# Side-chain swaps in a minibinder against QueH

The target was the bacterial epoxyqueuosine reductase QueH.

Target sequence: MRRILLHTCCGPCATYTNKWLSENNFAVTGFFYNPNVQPQDEYEKRLGTMKEYANQVELQVVYDPNDVTTEAKNCQQCYRIRLTKTALLAKQQGFDCFSTTLLISPYQKHDLLKEMGEKIGDEIGVEFYYNDFRVGFRESQKMARELGLYRQKYCGCQINDKNK

Starting minibinder sequence: GRELLIEAIKLARKHPRIFEQDDANDMLHAARNAENPGDLEYLIRFFASVVRDLISDYERNPELAKGIPNPKEILEEVLALLKQAIAEQ

Predicted structure:
Amino acid sequence: MRRILLHTCCGPCATYTNKWLSENNFAVTGFFYNPNVQPQDEYEKRLGTMKEYANQVELQVVYDPNDVTTEAKNCQQCYRIRLTKTALLAKQQGFDCFSTTLLISPYQKHDLLKEMGEKIGDEIGVEFYYNDFRVGFRESQKMARELGLYRQKYCGCQINDKNK
Amino acid sequence: GRELLIEAIKLARKHPRIFEQDDANDMLHAARNAENPGDLEYLIRFFASVVRDLISDYERNPELAKGIPNPKEILEEVLALLKQAIAEQ
Repeated sequence: MRRILLHTCCGPCATYTNKWLSENNFAVTGFFYNPNVQPQDEYEKRLGTMKEYANQVELQVVYDPNDVTTEAKNCQQCYRIRLTKTALLAKQQGFDCFSTTLLISPYQKHDLLKEMGEKIGDEIGVEFYYNDFRVGFRESQKMARELGLYRQKYCGCQINDKNK
Repeated sequence: GRELLIEAIKLARKHPRIFEQDDANDMLHAARNAENPGDLEYLIRFFASVVRDLISDYERNPELAKGIPNPKEILEEVLALLKQAIAEQ
């Protein structure tokens, strides 16, 4: 059984991903890390929802406080911040690999996310586990509704929408 | 493709009883900001798959569309835009 550190931005994105990994011989630890989520009220809803999900399914989660001073000016910076911190924690704490719930979203820059995860994993010395979780996106929304979870209005990576 | 995808999403947003608005808004943002041609094509095909699933769901279970005027016509119009968007890619 491989130990995986799973970056999570919200409860709903974690539902399918955690289930799939658990069913595929991974021991999952979540890493709740949401830099630059605004407003603070939205961050608190996501945090509360993640705690609720984790409690219902007995998922161990490491929580990192929101750092509203950390800025991501584009998706590449957003992915780099999240993936780098996840990889560093995974290495420091002896996980076999790391991944991210961002891989479930059909709305993310999926190929960029994969490439950056692999590069960061190589540089830090911990495997980035890639799977195309987008096939589970609709199931994750169904699972969130069945569990009574708050469903966020954004995927969580639209931190800086000034490029309209 | 991008412009036709955006047109399809905007048409879908006019019908909140068929399309969840939060998903439509996320998709619109992604469509406007896709820099990789592969990501744009994936999004077009993903939305087309959602529309096809809705058509199938309403055919199997017409009560899901109860009270929605002309739901198949709306879905077919969205799908036609998406097929044109795919042809442009």

Every structure and outcome here was predicted by a computer model, and binding was never measured.

1. The first trial swapped binder His29 to Gly in helix 2, where the histidine only grazed target Asp161. The variant scored about level with the parent (the best design so far, here the starting sequence) and was not kept. Gly29 made no steady contact with the target, and there was probably little to lose in so light a touch.

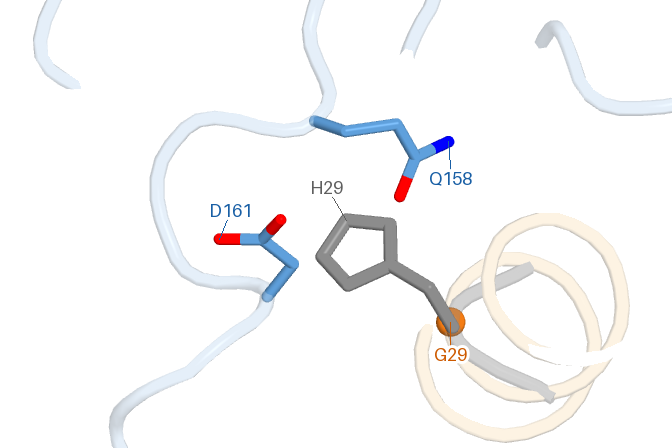
His29 to Gly near target Gln158 and Asp161, with the old side chain in gray, the new one in orange and the target's residues in blue. The close-ups each come from a single predicted structure, whose polar contacts are dashed; the description keeps to bonds found in a majority of the models.

2. Binder Ala34 to Phe changed a loop residue that had no lasting contact with the target. Predicted affinity was far higher, and this design became the parent. The new ring packed against target Tyr107, Gln108 and Lys109, while binder Leu43 gained a contact with target Pro106. A large aromatic side chain likely reached a stretch of target loop that alanine's methyl group was too short to cover.

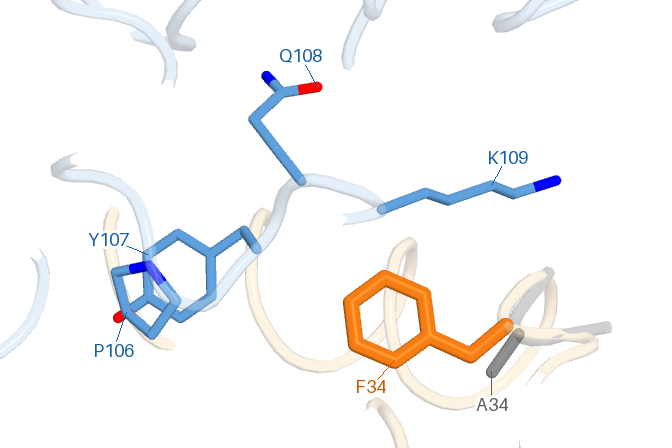
Ala34 to Phe, with target Pro106, Tyr107, Gln108 and Lys109.

3. This trial paired two binder swaps, Arg32 to Glu in helix 2 and Asp39 to Gly in helix 3. Arg32 had brushed target Lys164, while Asp39 lay against target Lys109, close to the like charge of target Asp111. The pair scored far below the parent and was dropped. Neither new residue held a target contact, and binder Leu43 came away from target Pro106. Glycine may have cost both packing and helix stability, though its effect could not be separated from the charge reversal at position 32.

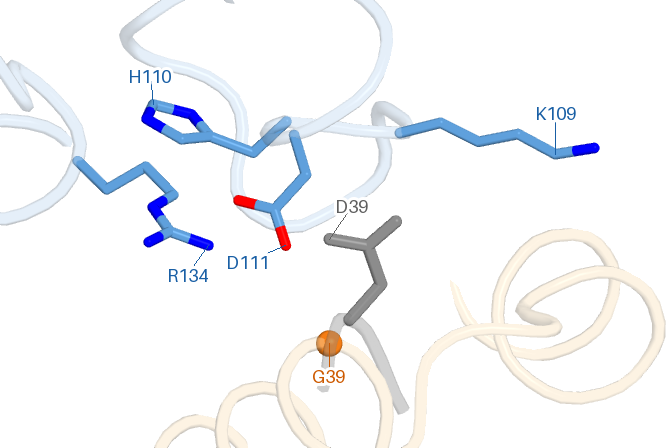
Asp39 to Gly, with target Lys109, His110, Asp111 and Arg134.

4. Binder Asp23 to Glu lengthened an acidic side chain in helix 2 that formed a salt bridge with target Arg151. The swap was predicted to be harmless but no real help, so the parent stayed. Glu23 gave up the bridge and only skimmed target Tyr107 and Phe137. Elsewhere, binder Asp39 gained a hydrogen bond to the backbone of target Asp111, and binder Leu43 lost its contact with target Pro106. The gains and losses may have roughly cancelled.

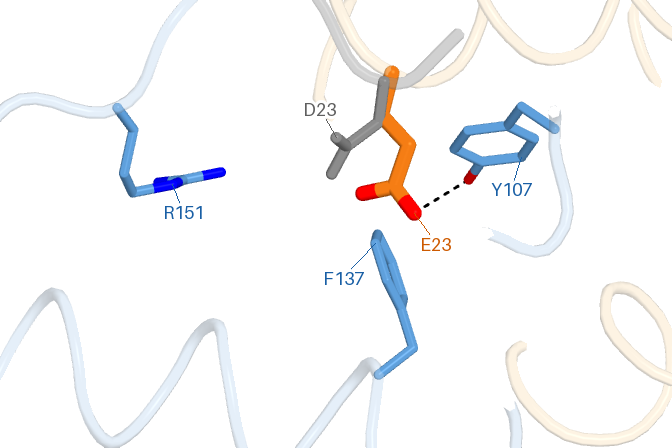
Asp23 to Glu, with target Tyr107, Phe137 and Arg151.

5. In helix 3, binder Asp53 to Gln replaced a residue that both rested on target Arg138 and formed a salt bridge with it. The swap was expected to reduce affinity and was set aside. Gln53 made only glancing contact with the arginine, and binder Leu43 lost touch with target Pro106. Since that Leu43 contact had also gone in trial 4 without a net cost, the missing charge pair was the likelier cause.

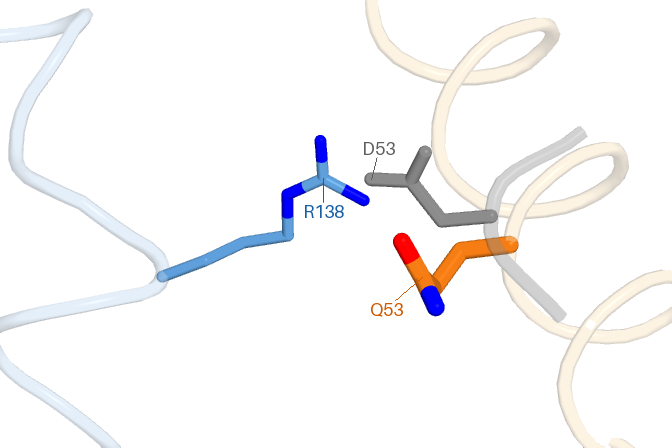
Asp53 to Gln beside target Arg138.

6. Binder Glu20 to Asp shortened a loop residue that was salt-bridged to target Arg151. Predicted affinity was essentially unchanged, and the parent kept its glutamate. Asp20 made the same bridge, which suggested that the loop could accommodate an acid of either length.

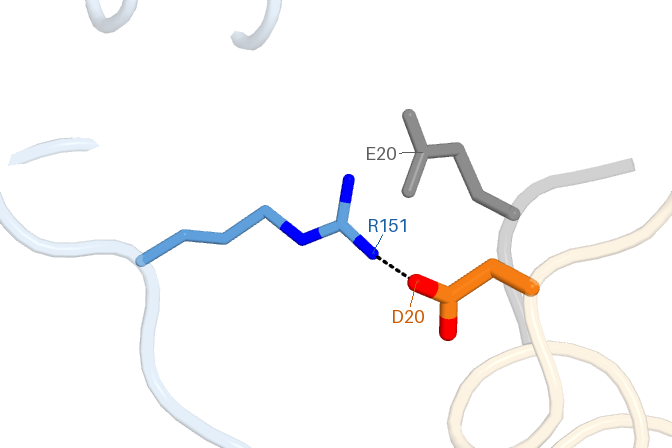
Glu20 to Asp beside target Arg151.

7. At the same binder position, Glu20 to Met put an uncharged side chain in place of the acid that paired with target Arg151. This variant scored below the parent and was discarded. Met20 still lay against the arginine but could not form a salt bridge. Read alongside trial 6, this implied that charge mattered more here than side-chain length.

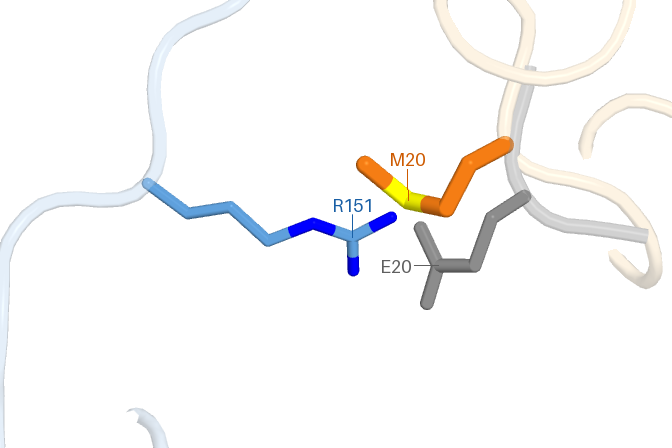
Glu20 to Met beside target Arg151.

8. Two binder swaps came together, Asp26 to Met in helix 2 and Gly38 to Asn in helix 3. Asp26 had sat against target Tyr107 and Tyr154, whereas Gly38 had no regular partner on the target. The combination was expected to enhance affinity, and both swaps passed into the new parent. Met26 touched the same tyrosines, Asn38 hydrogen-bonded to target Asp111, and binder Asp39 gained a hydrogen bond to that residue's backbone. Methionine plausibly suited the aromatic rings better than a carboxylate, which is costly to pull out of water. The new hydrogen bonds could equally explain the gain, as neither swap was tested alone.

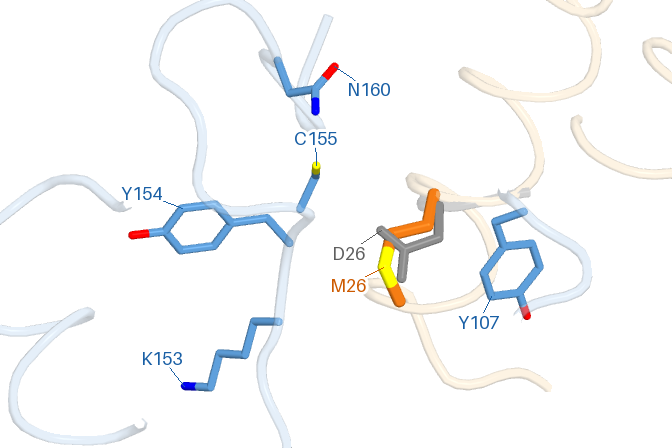
Asp26 to Met, with target residues including Tyr107, Lys153 and Tyr154.

9. Binder Tyr42 to Lys replaced a helix 3 ring that leaned on target Pro106 and Arg134. The swap was predicted to be very harmful, and the tyrosine stayed. Lys42 still touched Arg134 but set one positive charge beside another, and it no longer packed against Pro106. Repulsion and the loss of a broad packing surface probably both contributed.

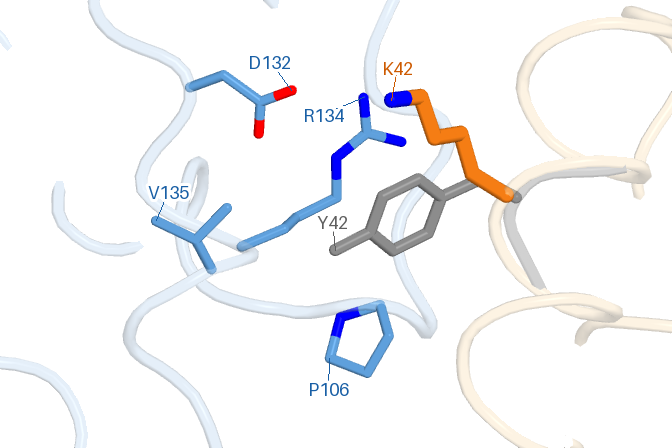
Tyr42 to Lys, with target Pro106, Asp132, Arg134 and Val135.

10. Binder Asn36 to Ser shrank a loop residue that hydrogen-bonded to target Asp111. The variant scored above the parent and took its place. Ser36 kept the hydrogen bond and also nestled against Asp111. Binder Asp39 now packed against target His110 and Asp111, and binder Tyr42 gained a hydrogen bond to the backbone of target Arg134. The smaller side chain seems to have let this part of the binder settle closer without giving up its polar contact.

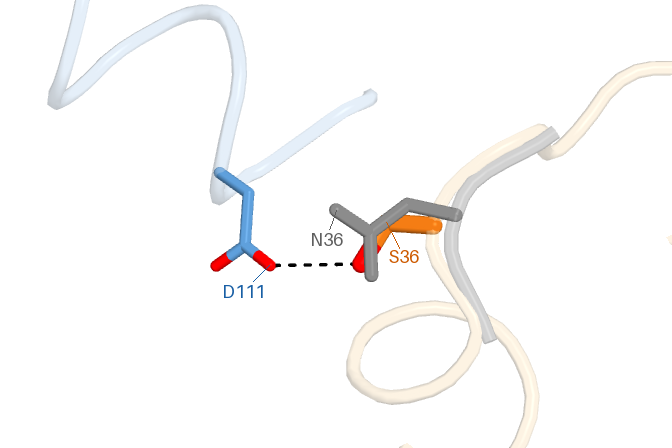
Asn36 to Ser beside target Asp111.

11. This trial combined binder His29 to Ser in helix 2 with Phe34 to Tyr in the following loop. In this parent, His29 rested on target Gln158, and Phe34 covered target Tyr107, Gln108 and Lys109. Predicted affinity was far lower, so neither swap was kept. Ser29 only brushed target Asn160. Tyr34 stayed on Tyr107 and Lys109 and hydrogen-bonded to the target backbone at Pro106 and Gln108, but its packing against Gln108 went, as did that of binder Leu43 against Pro106. Making room for the hydroxyl may have shifted the ring, although losing the histidine could also have mattered. Either way, added hydrogen bonds did not guarantee a better prediction.

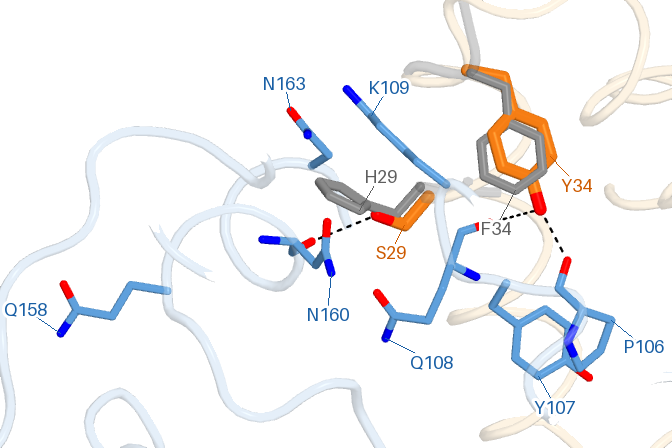
Phe34 to Tyr and His29 to Ser, with target residues including Pro106 through Lys109, Gln158 and Asn160.

12. Binder Val50 to Ile added a carbon to a helix 3 side chain that sat against target Arg138. The swap was predicted to be neutral and was not carried forward. Despite its size, Ile50 touched the arginine only lightly, so close packing at this spot may have counted for little.

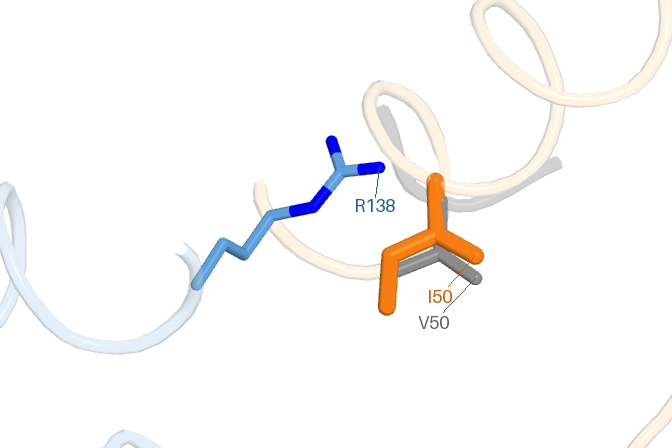
Val50 to Ile beside target Arg138.

13. Binder His29 to Asn in helix 2 was tried with Asp39 to Trp in helix 3. His29 lay against target Gln158. Asp39 packed against target Lys109, His110 and Asp111 and hydrogen-bonded to the backbone of the latter two, despite the nearby negative charge of Asp111. The pair was expected to reduce affinity sharply, and the parent stood. Asn29 had no stable contact, and Trp39 kept only Lys109. Binder Ser36 also lost its hold on Asp111, and binder Tyr42 lost its hydrogen bond to target Arg134. The bulky indole probably disrupted this polar network, though position 29 may have shared the blame.

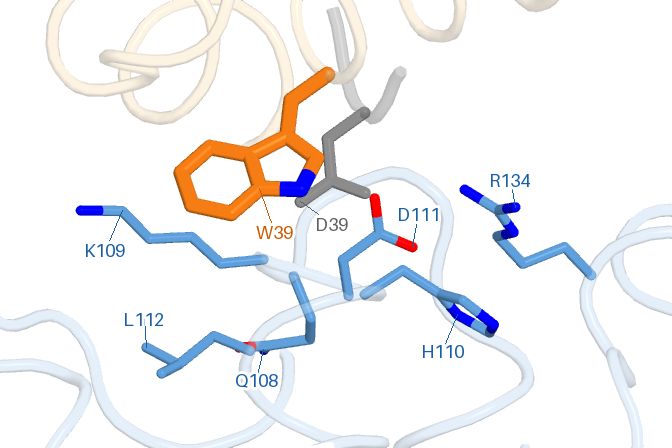
Asp39 to Trp, with target Gln108 through Leu112 and Arg134.

14. Binder Asn33 to Asp placed a negative charge in helix 2, at a residue linked to target Lys109 by a backbone hydrogen bond. The variant scored on a par with the parent, which was retained. Asp33 formed a salt bridge with the same lysine. Trading one polar interaction for another may have gained little, since water competes for both.

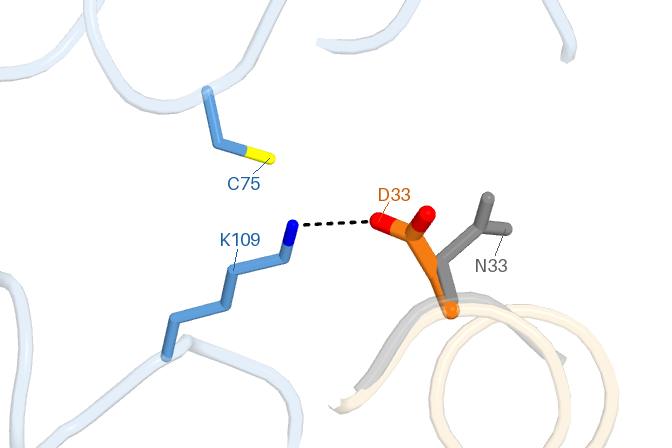
Asn33 to Asp, with target Cys75 and Lys109.

15. Binder Asp39 to Ala, made alone, trimmed the helix 3 residue that fitted against target Lys109, His110 and Asp111 and hydrogen-bonded to the backbone there. Predicted affinity was much lower, and the aspartate stayed. Ala39 held no steady target contact, binder Ser36 parted from Asp111, and binder Tyr42 lost its bond to the backbone of target Arg134. This single swap isolated position 39, and it agreed with the trials containing Gly and Trp there. The aspartate's fit and hydrogen bonding apparently outweighed any repulsion from Asp111 and helped hold its neighbors in place.

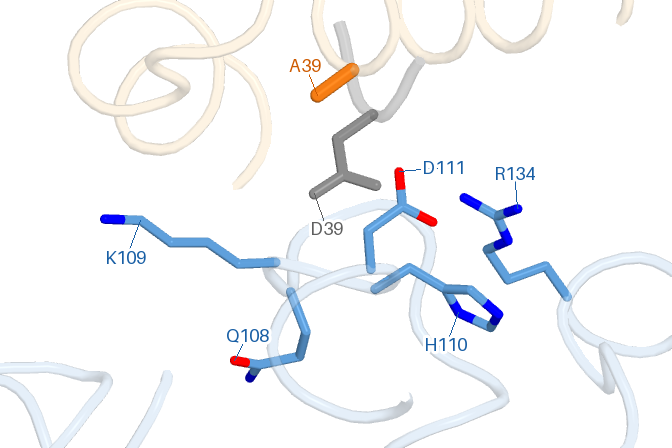
Asp39 to Ala, with target Gln108 through Asp111 and Arg134.

The best design of the series came from trial 10. It carried Ala34 to Phe, Asp26 to Met, Gly38 to Asn and Asn36 to Ser. It scored far above the starting design, and its interface was predicted with confidence.

Best sequence: GRELLIEAIKLARKHPRIFEQDDANMMLHAARNFESPNDLEYLIRFFASVVRDLISDYERNPELAKGIPNPKEILEEVLALLKQAIAEQ

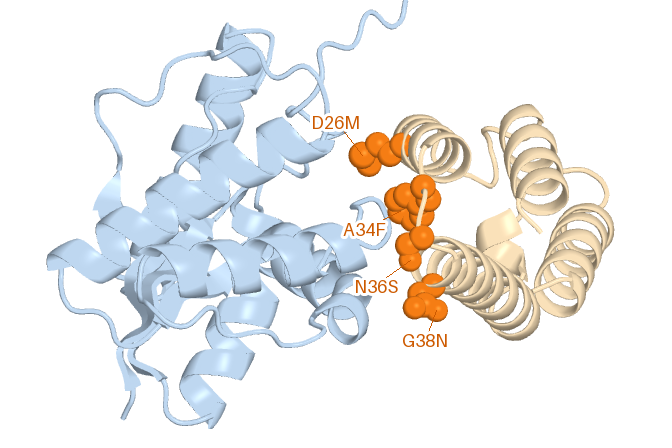
The whole final complex, with the target in pale blue, the binder in pale orange and the side chains that differ from the start as orange spheres.

Against QueH, the predictions favored nonpolar cover over the target loop from Pro106 to Lys109. Binder Phe34 gave the largest predicted gain, joining Met26, Met27, Ala30, Leu43 and Phe46 around target Tyr107 in the best design. Of those neighbors, only position 26 was varied, and only together with position 38. Binder Tyr42 supplied another ring, against target Pro106 and Arg134.

Near target His110 and Asp111, the predictions favored short polar side chains, with Ser at binder position 36 and Asp at 39. They also favored acids facing two target arginines: Asp53 opposite Arg138, and Glu or Asp at position 20 opposite Arg151, although that second bridge was not among the best design's contacts.

The swaps to avoid, by these predictions, were those that neutralized either of those acids, put lysine at position 42 beside target Arg134, or replaced Asp39, however awkward its charge looked. Tyr at 34 combined with Ser at 29 also fared poorly. The single swaps tried at binder positions 23, 29, 33 and 50 left predicted affinity about where it was.